# An antibody against ribosome-binding factor A

At the heart of this site lay a strand glutamate, touched by both chains of the starting antibody Fv. It belonged to our target, ribosome-binding factor A from Candidatus Tectomicrobia. Nothing was tested at the bench: every structure and every change in binding came from computation.

The target: MTSYRPARVGELIQAELAQLLLKELKDPRLELTTISHVEVAPDFHHARVYISRMGSAEDQENALAGFQRATGFIRGRLGKRLKLRYVPKLEFVIDTGIAYGVRISSILNELVPQEQDDDPET

The starting Fv: VH: EVQLVESGGGLVQPGRSLRLSCAASGFTFSFYTMHWVRQAPGKGLEWVSGIGTSSSITDYADSVKGRFTISRDNAKNSLYLQMNSLRAEDTALYYCAKANVIPGQGLNYMDYWGQGTLVTVSS VL: DIQMTQSPSSLSASVGDRVTITCRASQSVGYRVNWFQHKPGKAPKLLIYGASNLASGVPSRFSGSGSGTDFTLTISSLQPEDFATYYCQQDNFWLAYTFGQGTKLEIK

In silico complex, binder last:
């Protein structure tokens, strides 16, 4: 199934990005960031990378800009390490769900459980 | 409070150009994809263009490709649509929209819209 | 290049009626369908996202269901303020969206 294969590629990309972030990406704006999820399109040409960084909106904006500047380097390393035939274009997105999920979970504890704020299990 | 205010619409002749602007406030603009959606008189809603959190990530409806250019200036919290070679069928109310994304579920939807700016292309 | 086809194109109903509007995608889209309400002179308003999730501030008489290619919006007991045009919308994952052609709901 093409849908489960995009999810598997997303997991591989997430793991490689975590390694790159720990070992090779030296931009100080990327300090204290993690890769919370990677969603790969069914056509495998696009991926959305969710970035989690605790701090102010300004800190998060700087982290986003740092990832966007590093896109070429990141895609090059993904191609080499994962031996991908096509390296997807990457869109980096701040994962507002952690901070938003805390506020929403107080509201949802009265209405709806929050289990659906987490990463998918498909 | 999220606000999106469109401007730049007006009456223009076919073949001319217009530049629409959308001023955003009440949220961190750079975090979200932004979109233009239009509605021609007596017609339904039509997605026109979208732009990612990066200005280099864009997409267009086939009806406007090569004529329209979407852009954003994150420092000014502003979204733009440059409309060239305008045609009568481009006559519409143009809405600016902010999309929300739910990680892990892959859901992407337009949660806030502006009131629109009217573009009339007529000789 | 996914097309969204709504049915019916228009509908007349009375206050208190149960109303069902359907939307069919030209290929499977999982749960990636949203529903909007649009009244003349106002911005479109999100009702349902991800096929079945009720948007904030939307009355519980609205519900959505479906997956794959067939989706429905249901209004369990129609109110006077519900007369509007309703659109389904498909999220094409990347940046693009596709709207259905709309369903105009009128008072009988």
């Amino acid at each position: 199934m093409t849908s489960y294969r995009p999810a598997r590629v997303g997991e591989l990309i997430q793991a490689e990005l975590a390694q790159l972030l720990l070992k090779e990406l030296k931009d100080p704006r990327l300090e204290l960031t993690t890769i919370s999820h990677v969603e790969v399109a069914p056509d495998f040409h696009h991926a959305r990378v969710y970035i989690s960084r605790m701090g102010s909106a300004e800190d998060q904006e700087n982290a986003l800009a740092g990832f966007q500047r590093a896109t070429g380097f990141i895609r090059g390393r993904l191609g080499k390490r994962l031996k991908l035939r096509y390296v997807p274009k990457l869109e980096f997105v701040i994962d507002t769900g952690i901070a938003y999920g805390v506020r929403i979970s107080s509201i949802l504890n009265e209405l709806v459980p929050q289990e659906q704020d987490d990463d998918p299990e498909t | 409070e999220v606000q999106l205010v469109e401007s730049g619409g007006g009456l223009v002749q076919p073949g001319r150009s217009l530049r629409l602007s959308c001023a955003a406030s009440g949220f961190t603009f750079s975090f979200y994809t932004m979109h233009w959606v239009r509605q021609a008189p007596g017609k339904g809603l039509e997605w026109v263009s979208g732009i990612g959190t990066s200005s280099s990530i864009t997409d267009y409806a086939d009806s406007v490709k090569g004529r329209f250019t979407i852009s954003r200036d994150n420092a000014k919290n502003s979204l733009y649509l440059q409309m060239n070679s305008l045609r009568a069928e481009d006559t519409a109310l143009y809405y600016c929209a902010k999309a929300n994304v739910i990680p892990g579920q892959g859901l992407n939807y337009m949660d806030y819209w502006g009131q629109g700016t009217l573009v009339t292309v007529s000789s | 290049d996914i097309q969204m086809t709504q049915s019916p194109s228009s509908l007349s109903a009375s206050v208190g009626d149960r109303v069902t509007i359907t939307c069919r995608a030209s290929q499977s889209v999982g749960y990636r369908v949203n529903w909007f309400q649009h009244k003349p002179g106002k911005a479109p308003k999100l009702l349902i996202y991800g096929a079945s999730n009720l948007a904030s501030g939307v009355p519980s008489r609205f519900s959505g269901s479906g997956s794959g290619t067939d989706f429905t919006l249901t209004i369990s007991s129609l109110q006077p303020e519900d007369f509007a045009t309703y659109y389904c919308q498909q999220d094409n994952f990347w940046l693009a969206y596709t709207f259905g052609q709309g369903t105009k709901l009128e008072i009988k």

Numbering ran sequentially along each chain. That glutamate was Glu91, on a sheet with target Glu39, Arg48 and Tyr50, beside a helix carrying Glu61 and Gln68. Each design modified the incumbent, the best so far.

## 1. Heavy-chain I57L, light-chain A55Q

Heavy-chain Ile57 rested against target Glu91; light-chain Ala55 had no lasting contact. As a result of these substitutions, predicted affinity was gained, and both were kept.

Leu57 still met Glu91, and Gln55 stayed clear. The pose shifted, adding hydrogen bonds from heavy-chain Thr33 to target Glu91 and from the heavy-chain Thr53 backbone to target Gln68. Those bonds may explain the gain, though neither substitution could be credited alone.

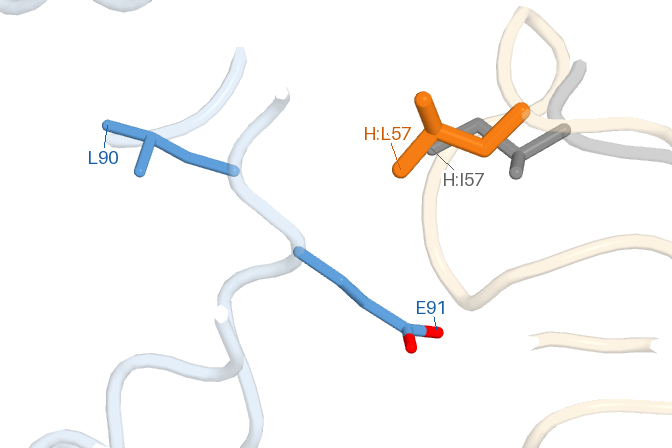
Heavy-chain I57L beside target Leu90 and Glu91, with the old side chain gray, the new one orange and target residues blue. The close-ups each come from a single predicted structure, whose polar contacts are dashed; the discussion ignores those that don't recur across predictions.

## 2. Heavy-chain S30Y and N108E

Ser30 hydrogen-bonded to target Glu61, while Asn108 grazed target Arg48. This variant looked like a far worse binder than the incumbent in the prediction.

It could not be placed reliably. Perhaps tyrosine was too bulky for serine's spot against the helix, but the new glutamate could also have been responsible.

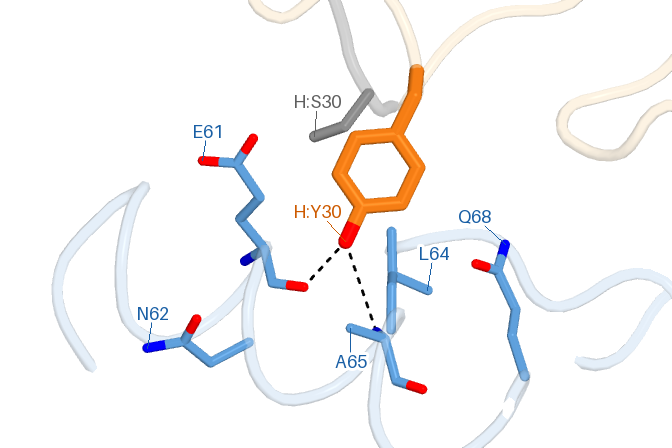
Heavy-chain S30Y near target Glu61, Leu64 and Gln68.

## 3. Heavy-chain F31I, light-chain W94N

Heavy-chain Phe31 lay against target Gln60, Glu61 and Ile94. Light-chain Trp94 touched target His46 and Glu91, its backbone bonding to Arg48. Following these substitutions, the modelled complex showed severely impaired binding.

No dependable pose emerged. Aromatic rings bury broad surfaces, and the smaller replacements probably covered too little.

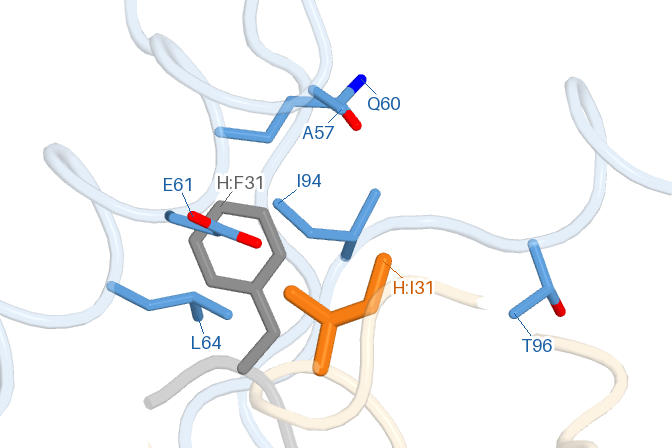
Heavy-chain F31I among target Gln60, Glu61, Leu64 and Ile94.

## 4. Heavy-chain S30Q and T53V

Ser30 bonded to target Glu61. Thr53 hydrogen-bonded to target Gln68, Glu91 and the Phe92 backbone. With these substitutions, much predicted affinity was lost.

The binder's position became uncertain. Valine matches threonine's shape without its hydroxyl, and glutamine outreaches serine, so either could have disrupted short polar contacts.

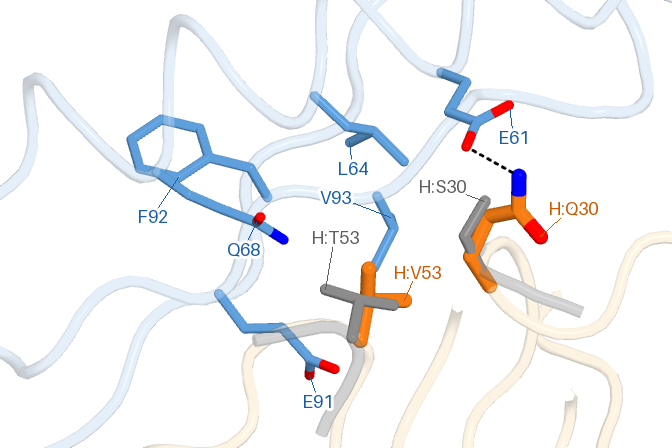
Heavy-chain T53V and S30Q with target Glu61, Gln68, Glu91 and Phe92.

## 5. Heavy-chain N100F

Asn100, in CDR-H3, made no persistent target contact. The N100F variant was predicted to be a much worse binder than the incumbent.

Phe100 only brushed target Thr96, while the pose moved and the hydrogen bonds gained in design 1 disappeared. The ring may have disturbed the loop's shape.

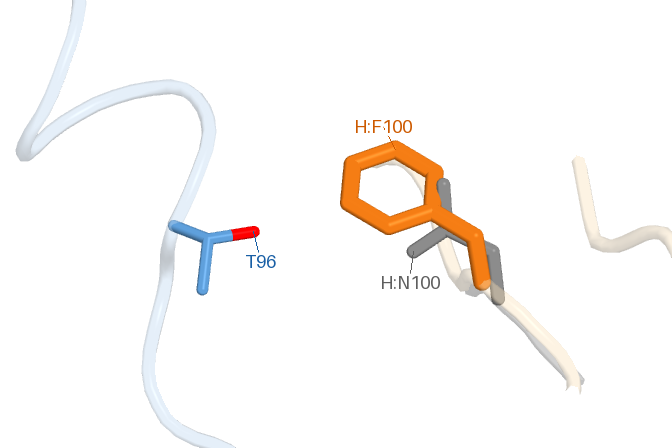
Heavy-chain N100F near target Thr96.

## 6. Heavy-chain T33E

Thr33 hydrogen-bonded to target Glu91. Following T33E, the complex showed improved computed binding, and this design became the incumbent.

In a shifted pose, Glu33 formed a salt bridge with target Arg48 and leaned against Glu91. Heavy-chain Thr53 also settled against Glu91, losing its side-chain bond to Gln68. The longer reach and the bridge apparently outweighed having two acids close together.

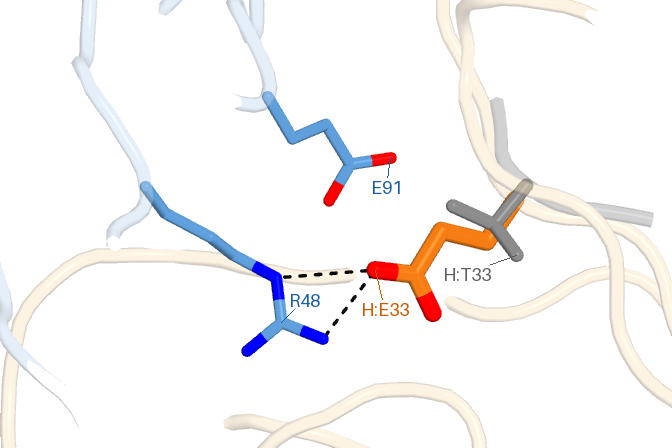
Heavy-chain T33E with target Arg48 and Glu91.

## 7. Heavy-chain S54N and L57M

Ser54 touched target Gln68, and Leu57 touched target Glu91. As a result of this pair, predicted affinity was lost.

Asn54 kept its contact and added a hydrogen bond to the target Leu90 backbone. The pose shifted, with Met57 leaving Glu91 for target Lys89 and Leu90. Uncovering Glu91 may have cost more than the new bond supplied.

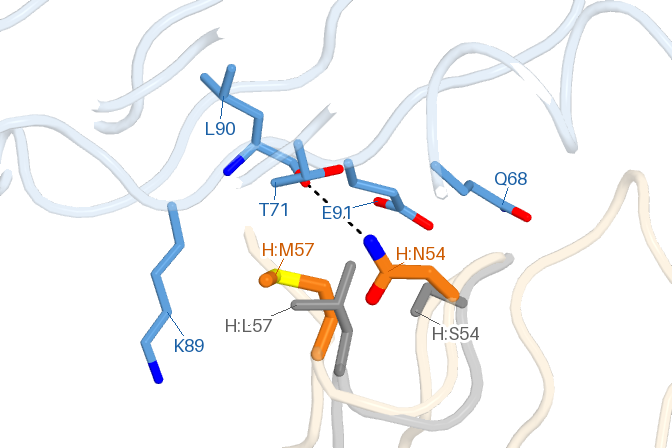
Heavy-chain L57M and S54N near target Gln68, Lys89, Leu90 and Glu91.

## 8. Heavy-chain E33Q and P103R

Glu33 bridged to target Arg48 while crowding Glu91; Pro103 rested on target Tyr50. This variant looked like a better binder in the model, and it replaced the incumbent.

Gln33 gave up the bridge but hydrogen-bonded to Glu91, presumably keeping the reach without the repulsion. Arg103 stretched along target His37 and Tyr50 to form a salt bridge with Asp95. As the pose adjusted, light-chain Phe93 reached target His46, and light-chain Trp94 reached target Lys89 and Leu90. Either substitution might have driven the gain.

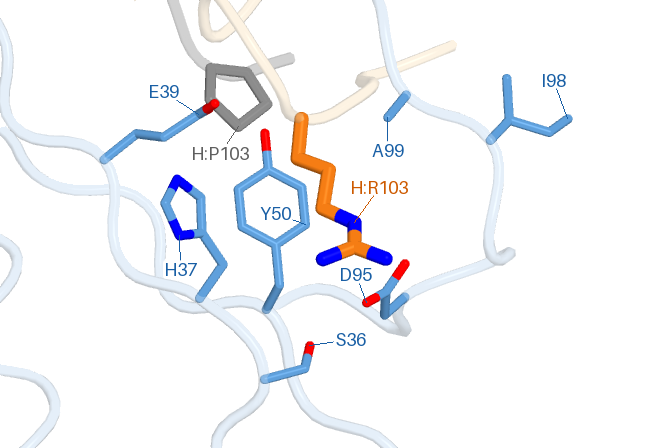
Heavy-chain P103R with target His37, Tyr50 and Asp95.

## 9. Heavy-chain T53V, light-chain W94N

Heavy-chain Thr53 bonded to target Gln68, Glu91 and Phe92. Light-chain Trp94 spanned target His46 and Lys89 through Glu91, and bonded to Arg48. Following these substitutions, modelled binding was badly impaired.

No trustworthy pose was found. Losing the hydroxyl or the indole was a plausible cause, but neither substitution was ever tried alone.

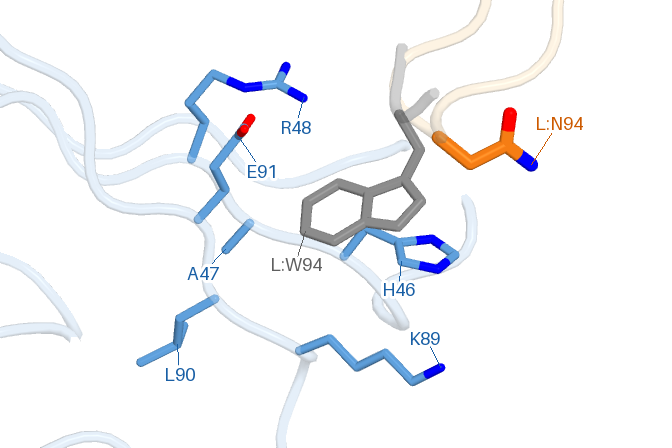
Light-chain W94N, laid onto the earlier design's pose, near target His46, Arg48 and Glu91.

## 10. Light-chain G50D

Gly50 had no regular contact with the target. As a result of G50D, predicted affinity fell sharply.

Asp50 made none either. Heavy-chain Arg103 and Asn108 gained hydrogen bonds to target Ser36 and Arg48, respectively, while light-chain Trp94 lost its Arg48 bond and Leu90 contact. These exchanges did not readily explain so large a drop.

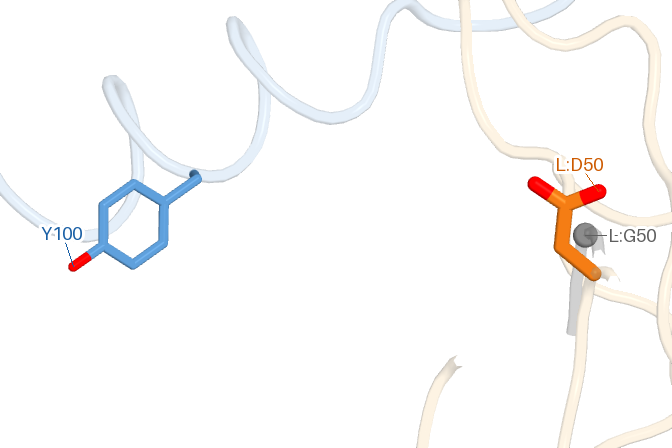
Light-chain G50D with target Tyr100.

## 11. Heavy-chain R103T and Q105K

Arg103 touched target His37 and Tyr50 and paired with Asp95; the Gln105 backbone bonded to target Glu39. The variant looked like a worse predicted binder than the incumbent.

The pose moved. Thr103 still met Tyr50 and Asp95 but lacked the salt bridge, and Lys105 only skimmed Glu39. Either lost bond could have mattered.

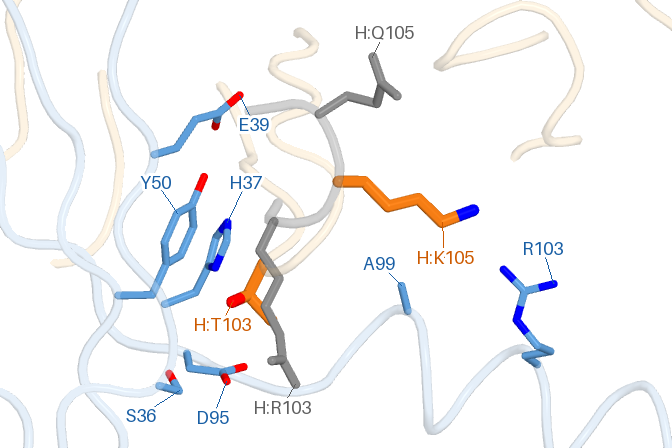
Heavy-chain R103T and Q105K near target His37, Glu39, Tyr50 and Asp95.

## 12. Light-chain Y31T and N53K

Tyr31 lightly touched target Glu110, and Asn53 had no stable contact. Following these substitutions, the complex showed greatly impaired computed binding.

Neither replacement engaged the target. The pose shifted and light-chain Trp94 lost its backbone bond to target Arg48, as in design 10, suggesting an indirect effect.

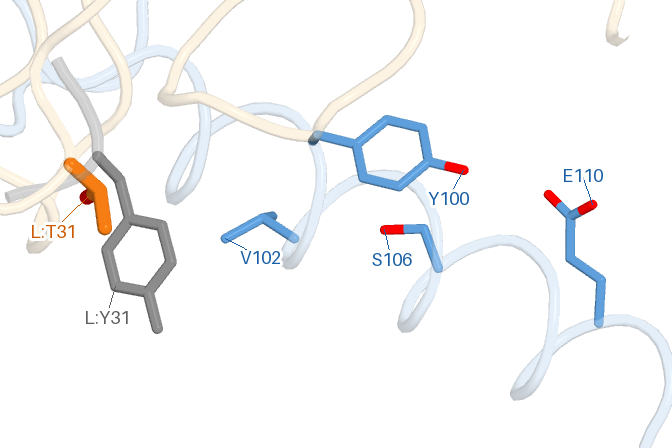
Light-chain Y31T near target Tyr100, Val102 and Glu110.

## 13. Heavy-chain Q105N

Gln105 bonded to target Glu39 through its backbone. As a result of Q105N, predicted affinity was neither appreciably gained nor lost, and the incumbent stayed.

Asn105 preserved that bond. Shortening the amide apparently mattered little to a main-chain contact.

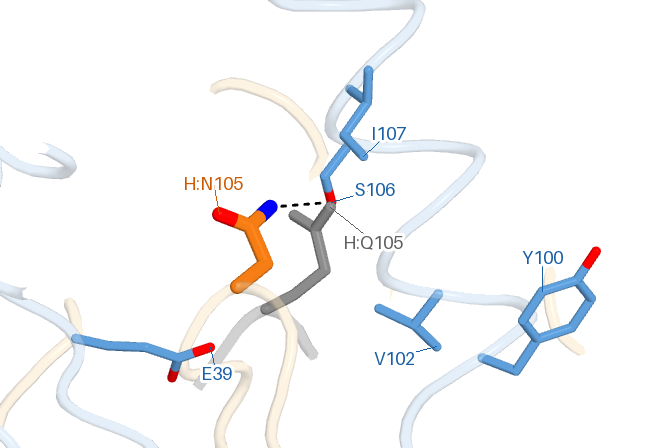
Heavy-chain Q105N beside target Glu39.

## 14. Heavy-chain F31V, light-chain W94I

Heavy-chain Phe31 covered target Gln60, Glu61 and Ile94; light-chain Trp94 covered target His46 and Lys89 through Glu91. This variant was expected to bind far worse than the incumbent.

In an altered pose, Val31 met target Leu64 and Ile94. The new light-chain isoleucine retained only His46 and the backbone bond to Arg48. Hydrophobicity without the rings' breadth seemed insufficient.

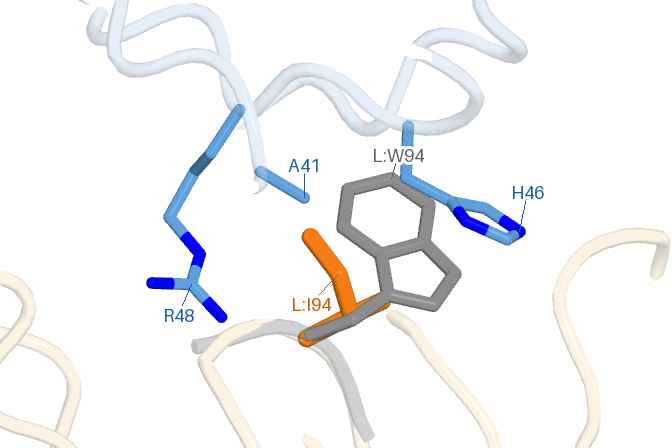
Light-chain W94I near target Ala41, His46 and Arg48, with the old binder laid onto the new pose.

## 15. Heavy-chain G106F

The Gly106 backbone hydrogen-bonded to target Glu39. Following G106F, the modelled complex showed impaired binding.

Phe106 kept the bond and pressed against target Glu39, Val40, Ala41 and Arg48. However, the pose shifted and light-chain Phe93 lost Glu39 and Val40. The new ring probably competed for surface that was already covered.

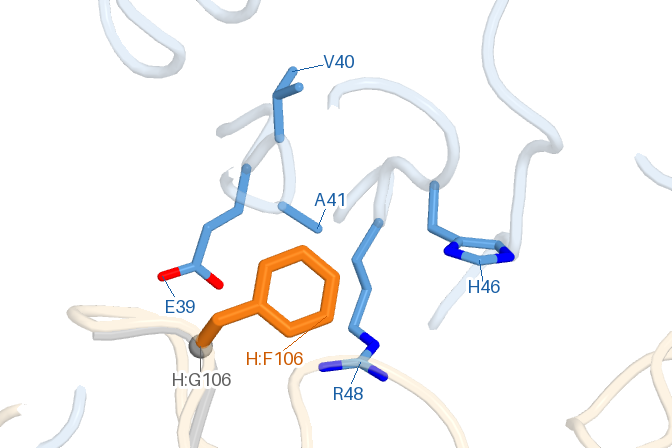
Heavy-chain G106F near target Glu39, Val40, Ala41 and Arg48, with the old binder laid onto the new pose.

## What the target wanted

Design 8 was the best overall, with a confidently modelled interface and far better predicted binding than the start. It carried heavy-chain T33Q, I57L and P103R, plus light-chain A55Q.

Its sequence: VH: EVQLVESGGGLVQPGRSLRLSCAASGFTFSFYQMHWVRQAPGKGLEWVSGIGTSSSLTDYADSVKGRFTISRDNAKNSLYLQMNSLRAEDTALYYCAKANVIRGQGLNYMDYWGQGTLVTVSS VL: DIQMTQSPSSLSASVGDRVTITCRASQSVGYRVNWFQHKPGKAPKLLIYGASNLQSGVPSRFSGSGSGTDFTLTISSLQPEDFATYYCQQDNFWLAYTFGQGTKLEIK

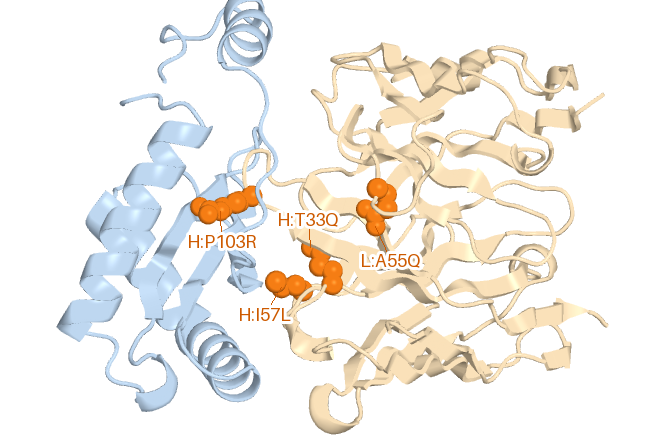
The final complex, with the target pale blue, the binder pale orange and side chains differing from the start as orange spheres.

The predictions favored surrounding target Glu91 with a long polar side chain at heavy-chain 33, leucine at 57 and threonine at 53. They favored arginine at heavy-chain 103 for target Asp95, a small hydroxyl at heavy-chain 30 for target Glu61, and broad aromatics at heavy-chain 31 and light-chain 94. Most of these preferences came from paired substitutions, so individual contributions remained uncertain.

The heavy-chain backbone from Gly104 to Gly106 held target Glu39, with either amide acceptable at 105, while light-chain Phe93 and Trp94 held target Arg48 through their backbones. The predictions argued against shrinking the interface aromatics, adding bulky rings at heavy-chain 100 or 106, and placing an acid at light-chain 50, even though that position stood clear of the target.